# Mutating a nanobody against a nicotinamide N-methyltransferase-like protein

The target is a nicotinamide N-methyltransferase-like protein from Ptychodera flava: MATLYSGDAYNSVFDIKAYLHEHFHNNDKYTLEIAQCQFDMIQQTLSKNNFTGPRLLEIGGGPNLGNAIQVCTQFPEIVFSDYSESCRRSVEKWVENTPDAIDWSRSIQRVCDLEGKGTTWEDRQALLRRSIKEIIHCDLLKSNPLEPKVYEPFDAIMTSYCVETASPDKDSFKESMKNIIKLLKPGGILIMVNTLNASRYLAGQAPFFSLPVDEPFIREAVVEAGCSVVSATVWRVAEDDEDADHADMEAAVTNGDGVLFLTAIKQ

The starting nanobody (VHH), numbered sequentially along its chain: DVQLQASGGGSVQAGGSLRLSCVASQNVFSRYFAGWYRQVPGSQRERVALIDLDEIDYAGSVEGRFTISRDNAKNSIYLQMNNLKPEDSAVYYCRAVFMQPYWGQGTQVTVSS

This is the structural model for those sequences.
């Protein structure tokens, strides 16, 4: 049985460019559908809620700016966090506009086009760069995931594809959720995205751990952490779909069967 | 909840034409991922035509013969199928993605030689 990578392996065997291409920046049908569902959920959340402040924490963003591109219009004070130093450096290079930074212009253009407000991608890029105020370490296995830093509670928390990959078991998942929600203001919004029923995913050729979790369990964990669920929608691999077992992106980048898009409010 | 209703299938001789319609219960086709798929019993569903924000994409087996279009005022997409071949026989489904994916019920197309 092959050993799955986790933890500190994210600094050595995690191929950032392969990860971004294989999971987000390709024209695979499932990638496009999941991205559309995620855009729609975030857009609806931004349009339907009265937010009282500008401060958002992104937990476990990895090297991926996709969420921040979208949320920075409502939350121009972003603390971006991830466990991996190499992932944080990738984001830092982009914020600093170094020559070897990953190019996000196509992703920014797509978000602007989907919003339909005539914003240029250059203006959105500038807004995002000034909105990312800090890029910090997080460790979901700590009671303060942001230690040693201490912050006033945030108006919103965004986390995608993170808690299920950082949690070795379901009890740890629940404990991490409780600790994450302590960082959120009462009345604050949680925006969360998780792969369903995955035990691993690939980045390049390297297999990384994921905890198999389903929608009922995730809802339970969020409620037990002190939130009420506002919205929960699911994308699922369809039975009898030509692409269900297909490896257009080689050997199926995840063995999960769905994605949960959840928003919740802290009580 | 979005409901999709596909129609326009039927039987036709090889070389003939059909036009499929898919009507949505709300506006989900304007600029979002939507399209047509088809399925032969015992096989997986196959992509036929897609509309994405930036482009229209056709499966190679239908390119030049099929045309997807949309009418946002009617919350509808269409598939014009020309020069039909026996291998085009299938149940045709429309699909939209808005917050989550939706499928239509399907409409049967049968092309006889």

All structures and effects here come from computational predictions, and none has been measured.

## CDR1 and the target's helices

For the Y32L variant, predicted binding affinity improves. The starting design, with Tyr32 in CDR1, has no reliable pose, whereas the variant docks with Leu32 just grazing the target's Gln36 and Asp40. Those light contacts explain little, though a smaller, nonpolar side chain may let the loop settle against the helix. Y32L becomes the incumbent, the best design so far and the base for further mutations.

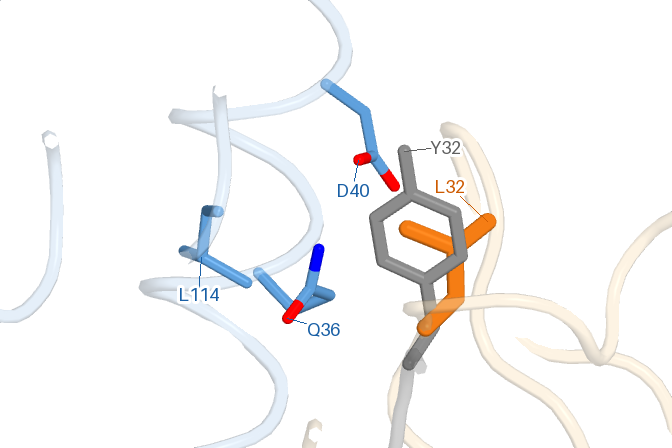
Y32L near the target's Gln36, Asp40 and Leu114, with the old side chain gray, the new one orange and target residues blue. Throughout, dashed lines are the polar contacts of just the one model drawn; only those that persist from model to model count as bonds in the text.

Binding-wise, the R31L variant is predicted to be severely impaired. In the incumbent, CDR1's Arg31 only brushes the target's Asp113, Leu114 and Gly116, yet with leucine there the model finds no dependable pose. Perhaps a positive charge matters near this acidic surface even without close contact. Arg31 stays.

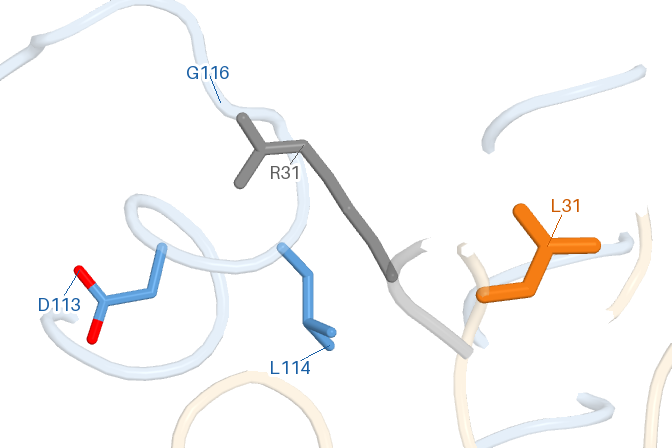
R31L overlaid on the earlier design's pose, beside the target's Asp113, Leu114 and Gly116.

F33K is strongly unfavorable for predicted binding. The binder's Phe33 rests against the target's Glu33 and Gln36, and with lysine the docking becomes uncertain. A positive charge next to a glutamate looks attractive on paper, but the result suggests that nonpolar packing is worth more here. The mutation is dropped.

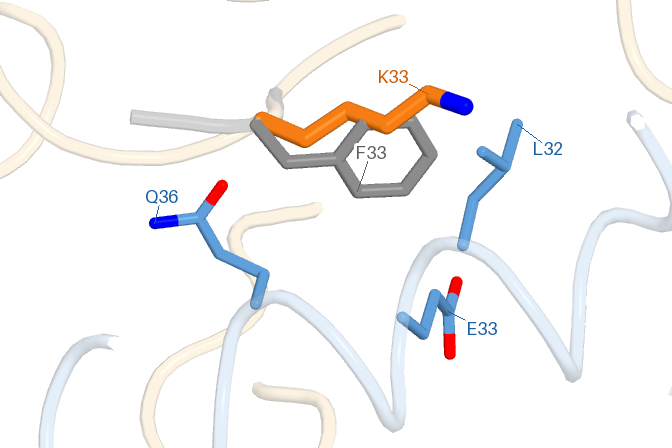
F33K overlaid on the earlier design's pose, with the target's Leu32, Glu33 and Gln36.

## Around the target's Arg110 and Glu33

For D52E, predicted binding to the target is much lower. Asp52 in CDR2 forms a salt bridge with the target's Arg110, while the glutamate variant has no convincing pose. The charge is the same, so the site may be unable to accommodate a carboxylate held one methylene farther out. The incumbent stands.

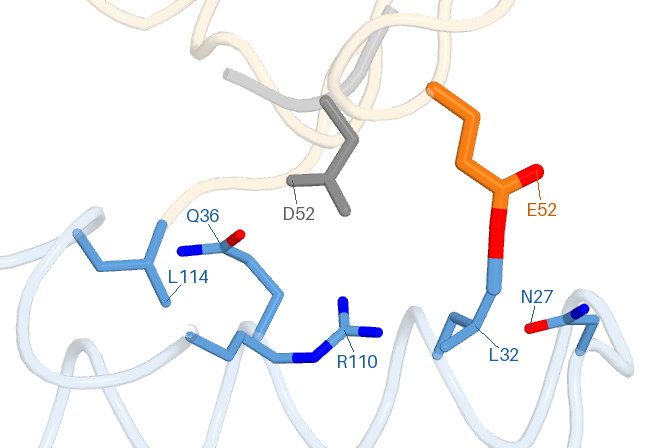
D52E among the target's Asn27, Leu32, Gln36, Arg110 and Leu114.

For the R95G variant, computed affinity declines sharply. Arg95 in CDR3 both lies against the target's Glu33 and forms a salt bridge with it. Glycine can do neither and makes the backbone more flexible, any of which could explain why the pose is no longer reliable. Arg95 is kept.

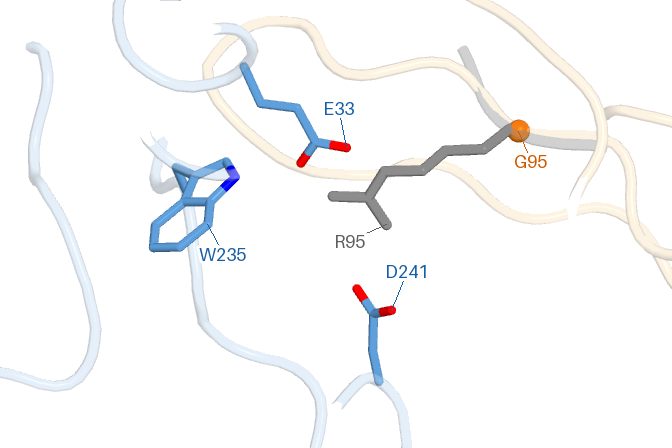
R95G overlaid on the earlier design's pose, near the target's Glu33, Trp235 and Asp241.

Binding-wise, the F33I variant is improved in the model. Where phenylalanine touches the target's Glu33 and Gln36, isoleucine packs against its Leu32 and Glu33. The binder thus trades a polar neighbor for a hydrophobic one, which plausibly suits a compact aliphatic side chain. The new incumbent carries Y32L and F33I.

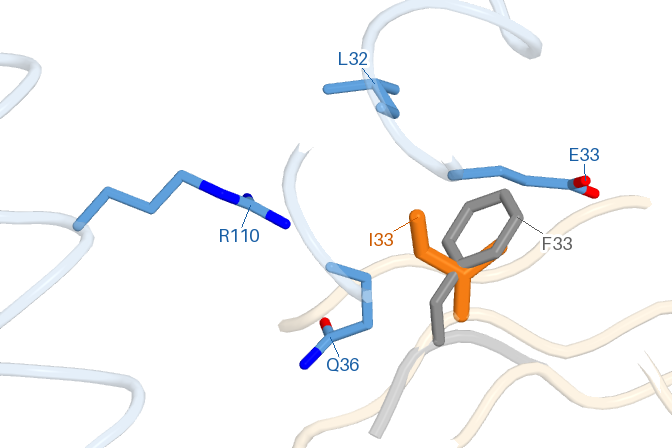
F33I with the target's Leu32, Glu33, Gln36 and Arg110.

## CDR3 along the helix and strand

M99L is roughly neutral for predicted binding. The binder's Met99 hydrogen-bonds through its backbone to the target's Asp40 and Thr233, and packs against both of them as well as Met41 and Gln44. Leucine retains all of this except the Thr233 packing. Elsewhere, the binder's Arg31 gains a hydrogen bond to the backbone of the target's Asp113 and a contact with Gly116. A similarly sized hydrophobic residue seems to serve about equally well, and the incumbent keeps Met99.

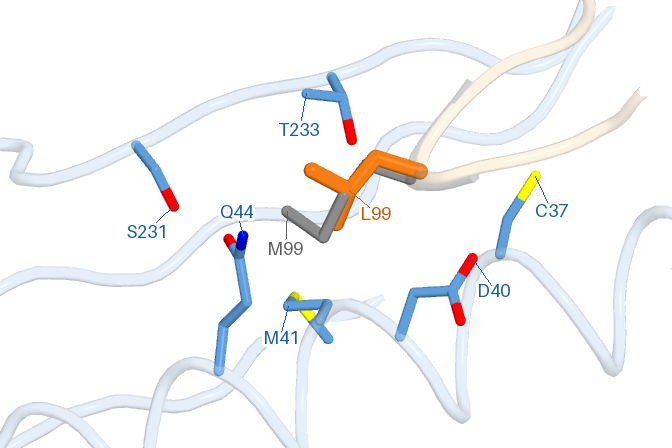
M99L facing the target's Asp40, Met41, Gln44 and Thr233.

For R95K, modelled binding to the target is lower. Lysine still forms the salt bridge with the target's Glu33, so the contacts don't explain the decline. Arginine's longer reach and broad guanidinium group may give the pair better geometry. Arg95 stays again.

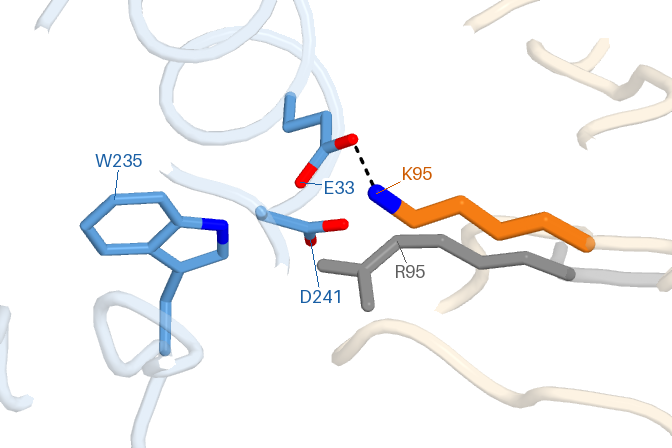
R95K near the target's Glu33, Trp235 and Asp241.

For the variant combining R95E and P101A, predicted affinity declines steeply. In the incumbent's CDR3, Arg95 pairs with the target's Glu33 and Pro101 sits against its Trp235, but the double mutant has no trustworthy pose. Glutamate would face a like charge, and alanine lacks proline's ring and rigidity. The charge reversal is a reasonable suspect given the other mutations at 95, but the two effects can't be separated. Neither mutation is kept.

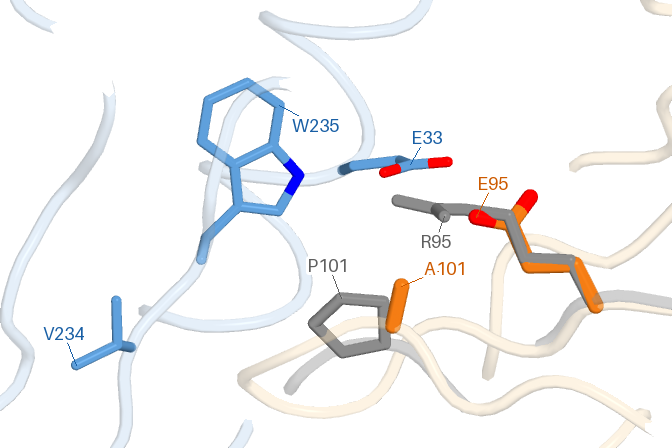
R95E and P101A overlaid on the earlier design's pose, with the target's Glu33, Val234 and Trp235.

## The patch at the target's Lys29 and Leu32

Binding-wise, the variant with I33L and D52L is predicted to be greatly improved. At binder position 33, leucine keeps isoleucine's contacts with the target's Leu32 and Glu33 and adds Lys29. At 52, the salt bridge to the target's Arg110 gives way to packing against Lys29 and Leu32. The two leucines therefore converge on one patch, probably covering the target's leucine and the hydrocarbon stem of its lysine.

Other contacts shift too. The binder's Arg31 now lies against Gln36 and forms a salt bridge with Asp40, and its Leu32 reaches Ala35, while its Met99 loses both the hydrogen bond and the packing with Thr233. Neither mutation is tested alone, so the credit belongs to the pair, although the Arg110 salt bridge is evidently dispensable in this setting. The incumbent now has leucine at 32, 33 and 52.

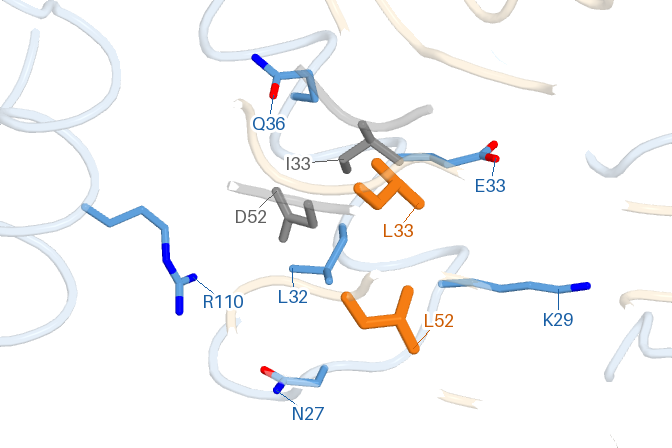
I33L and D52L around the target's Lys29, Leu32, Glu33 and Arg110.

## Contacts with the target's Asp40 and Trp235

R31K together with M99F is unfavorable for predicted binding. The binder's Arg31 touches the target's Gln36 and Leu114 and pairs with Asp40, whereas lysine keeps only the Gln36 contact. Phe99 reproduces methionine's backbone hydrogen bond to Asp40 and its packing against the target's Asp40, Met41 and Gln44. In the binder's framework, Gln39 loses a hydrogen bond to the target's Asp240. The lost contacts point toward position 31, but the bulkier Phe99 could also contribute. Both mutations are discarded.

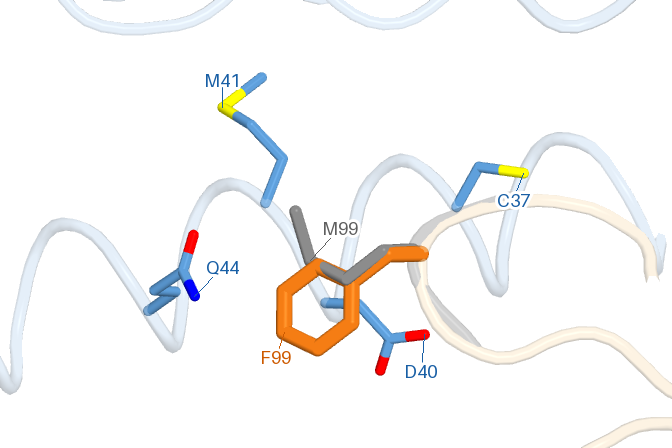
M99F beside the target's Cys37, Asp40, Met41 and Gln44.

For P101Y, computed binding to the target is far lower. The binder's Pro101 packs against the target's Trp235, while tyrosine contacts Ala238 instead. The binder's Leu53 and Glu55 pick up contacts with the target's Asn27, but framework residues Gln39 and Gln44 lose their hydrogen bond to Asp240 and packing on Asp241, respectively. Changes this widespread suggest that the large ring tilts the whole nanobody. Pro101 remains.

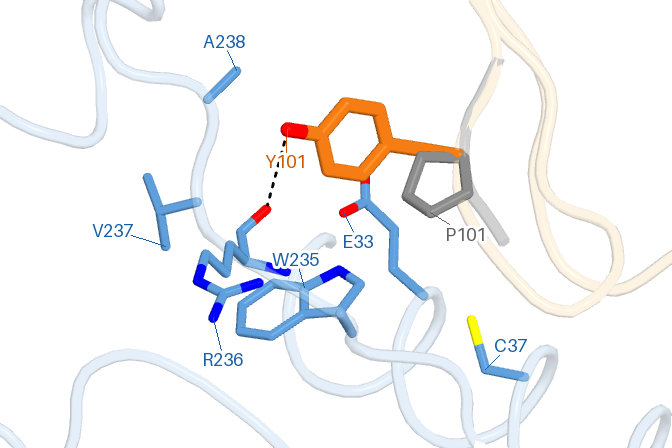
P101Y near the target's Trp235, Arg236, Val237 and Ala238.

## CDR2 and its neighbors on the helix

For the L50F variant, modelled affinity declines heavily. Leu50 in CDR2 rests on the target's Lys29; phenylalanine moves to the target's Leu32, and the binder's Arg47 takes up contact with Lys29. Meanwhile, CDR1 loses Arg31's contacts with Gln36 and Asp40, and the binder's Leu32 leaves Ala35. The ring may crowd the leucine cluster and pry CDR1 away from the helix. The incumbent is unchanged.

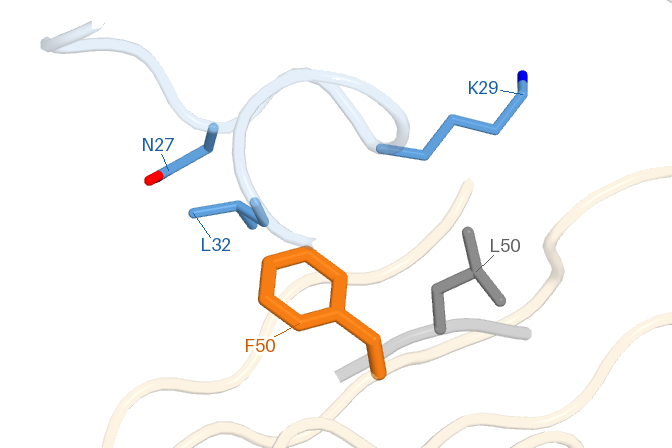
L50F with the target's Asn27, Lys29 and Leu32.

Binding-wise, the variant with L53I and V97P is badly impaired in the prediction. In the incumbent, CDR2's Leu53 packs against the target's Leu32 and Arg110, and CDR3's Val97 against its Glu33 and Gln36. The variant cannot be placed with confidence. Proline removes a backbone NH and may distort CDR3, while isoleucine branches closer to the backbone than leucine does. Either could be responsible, and neither is carried forward.

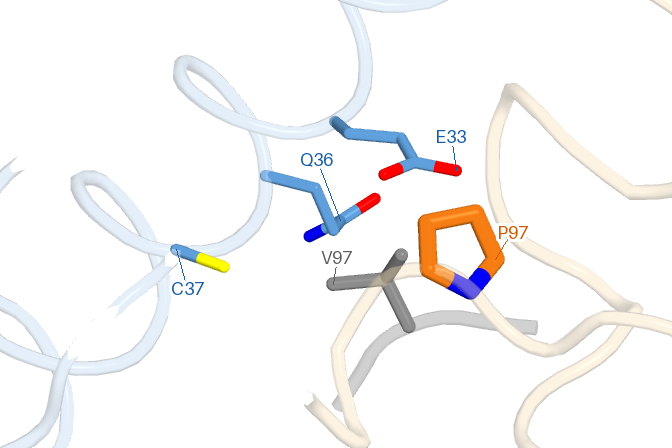
V97P overlaid on the earlier design's pose, next to the target's Glu33, Gln36 and Cys37.

L33F combined with L50F is highly unfavorable for predicted binding. The binder's Phe33 retains leucine's contacts with the target's Lys29 and Glu33 but loses the one with Leu32. Phe50 gives up Lys29 and makes no consistent target contact. The binder's Arg31 also comes away from Gln36 and Leu114, and its Leu32 from Ala35. Since L50F alone already causes a large drop, this says little about L33F, except that it fails to rescue the design. The incumbent stays.

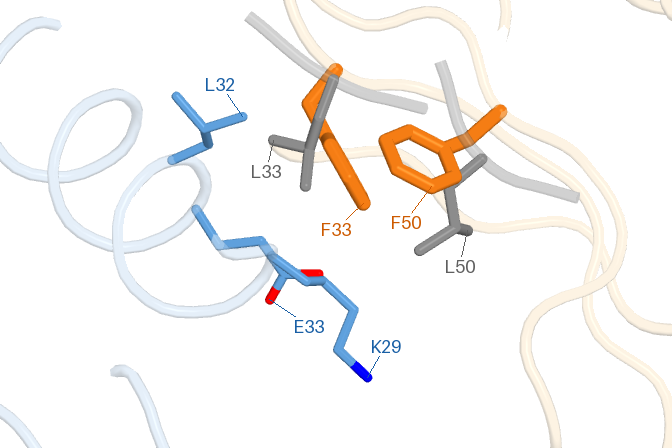
L33F and L50F facing the target's Lys29, Leu32 and Glu33.

## The interface as a whole

The best design overall carries Y32L, F33L and D52L relative to the start. It has a confidently modelled interface and is predicted to bind far better than the starting nanobody.

Its sequence is: DVQLQASGGGSVQAGGSLRLSCVASQNVFSRLLAGWYRQVPGSQRERVALILLDEIDYAGSVEGRFTISRDNAKNSIYLQMNNLKPEDSAVYYCRAVFMQPYWGQGTQVTVSS

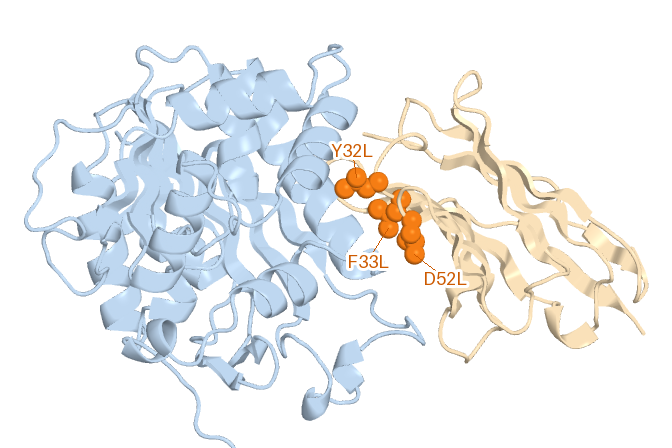
The final complex, with the target pale blue, the binder pale orange and side chains that differ from the start shown as orange spheres.

The predictions favor aliphatic packing against the target's helices. Binder leucines at 33, 50, 52 and 53 cover the region around the target's Lys29 and Leu32, while the binder's own Leu32 contacts Ala35, Gln36, Arg110 and Leu114 and makes a backbone hydrogen bond to Gln36. Beside this cluster, the predictions favor arginines at 31 and 95, paired with the target's Asp40 and Glu33. Lysine is a poorer substitute at 95, and possibly at 31.

In CDR3, the favored arrangement has Val97 against the helix, methionine or leucine at 99 near the target's Met41, and a compact Pro101 on Trp235. The binder's Phe98 also touches Asp40, and framework residues 39 and 44 to 46 meet the target's acidic loop from Asp240 to Glu242, though none of these is mutated here.

The predictions argue against removing either arginine, placing lysine at 33 or glutamate at 52, and introducing phenylalanine at 50 or tyrosine at 101. They also disfavor L53I and V97P as a pair.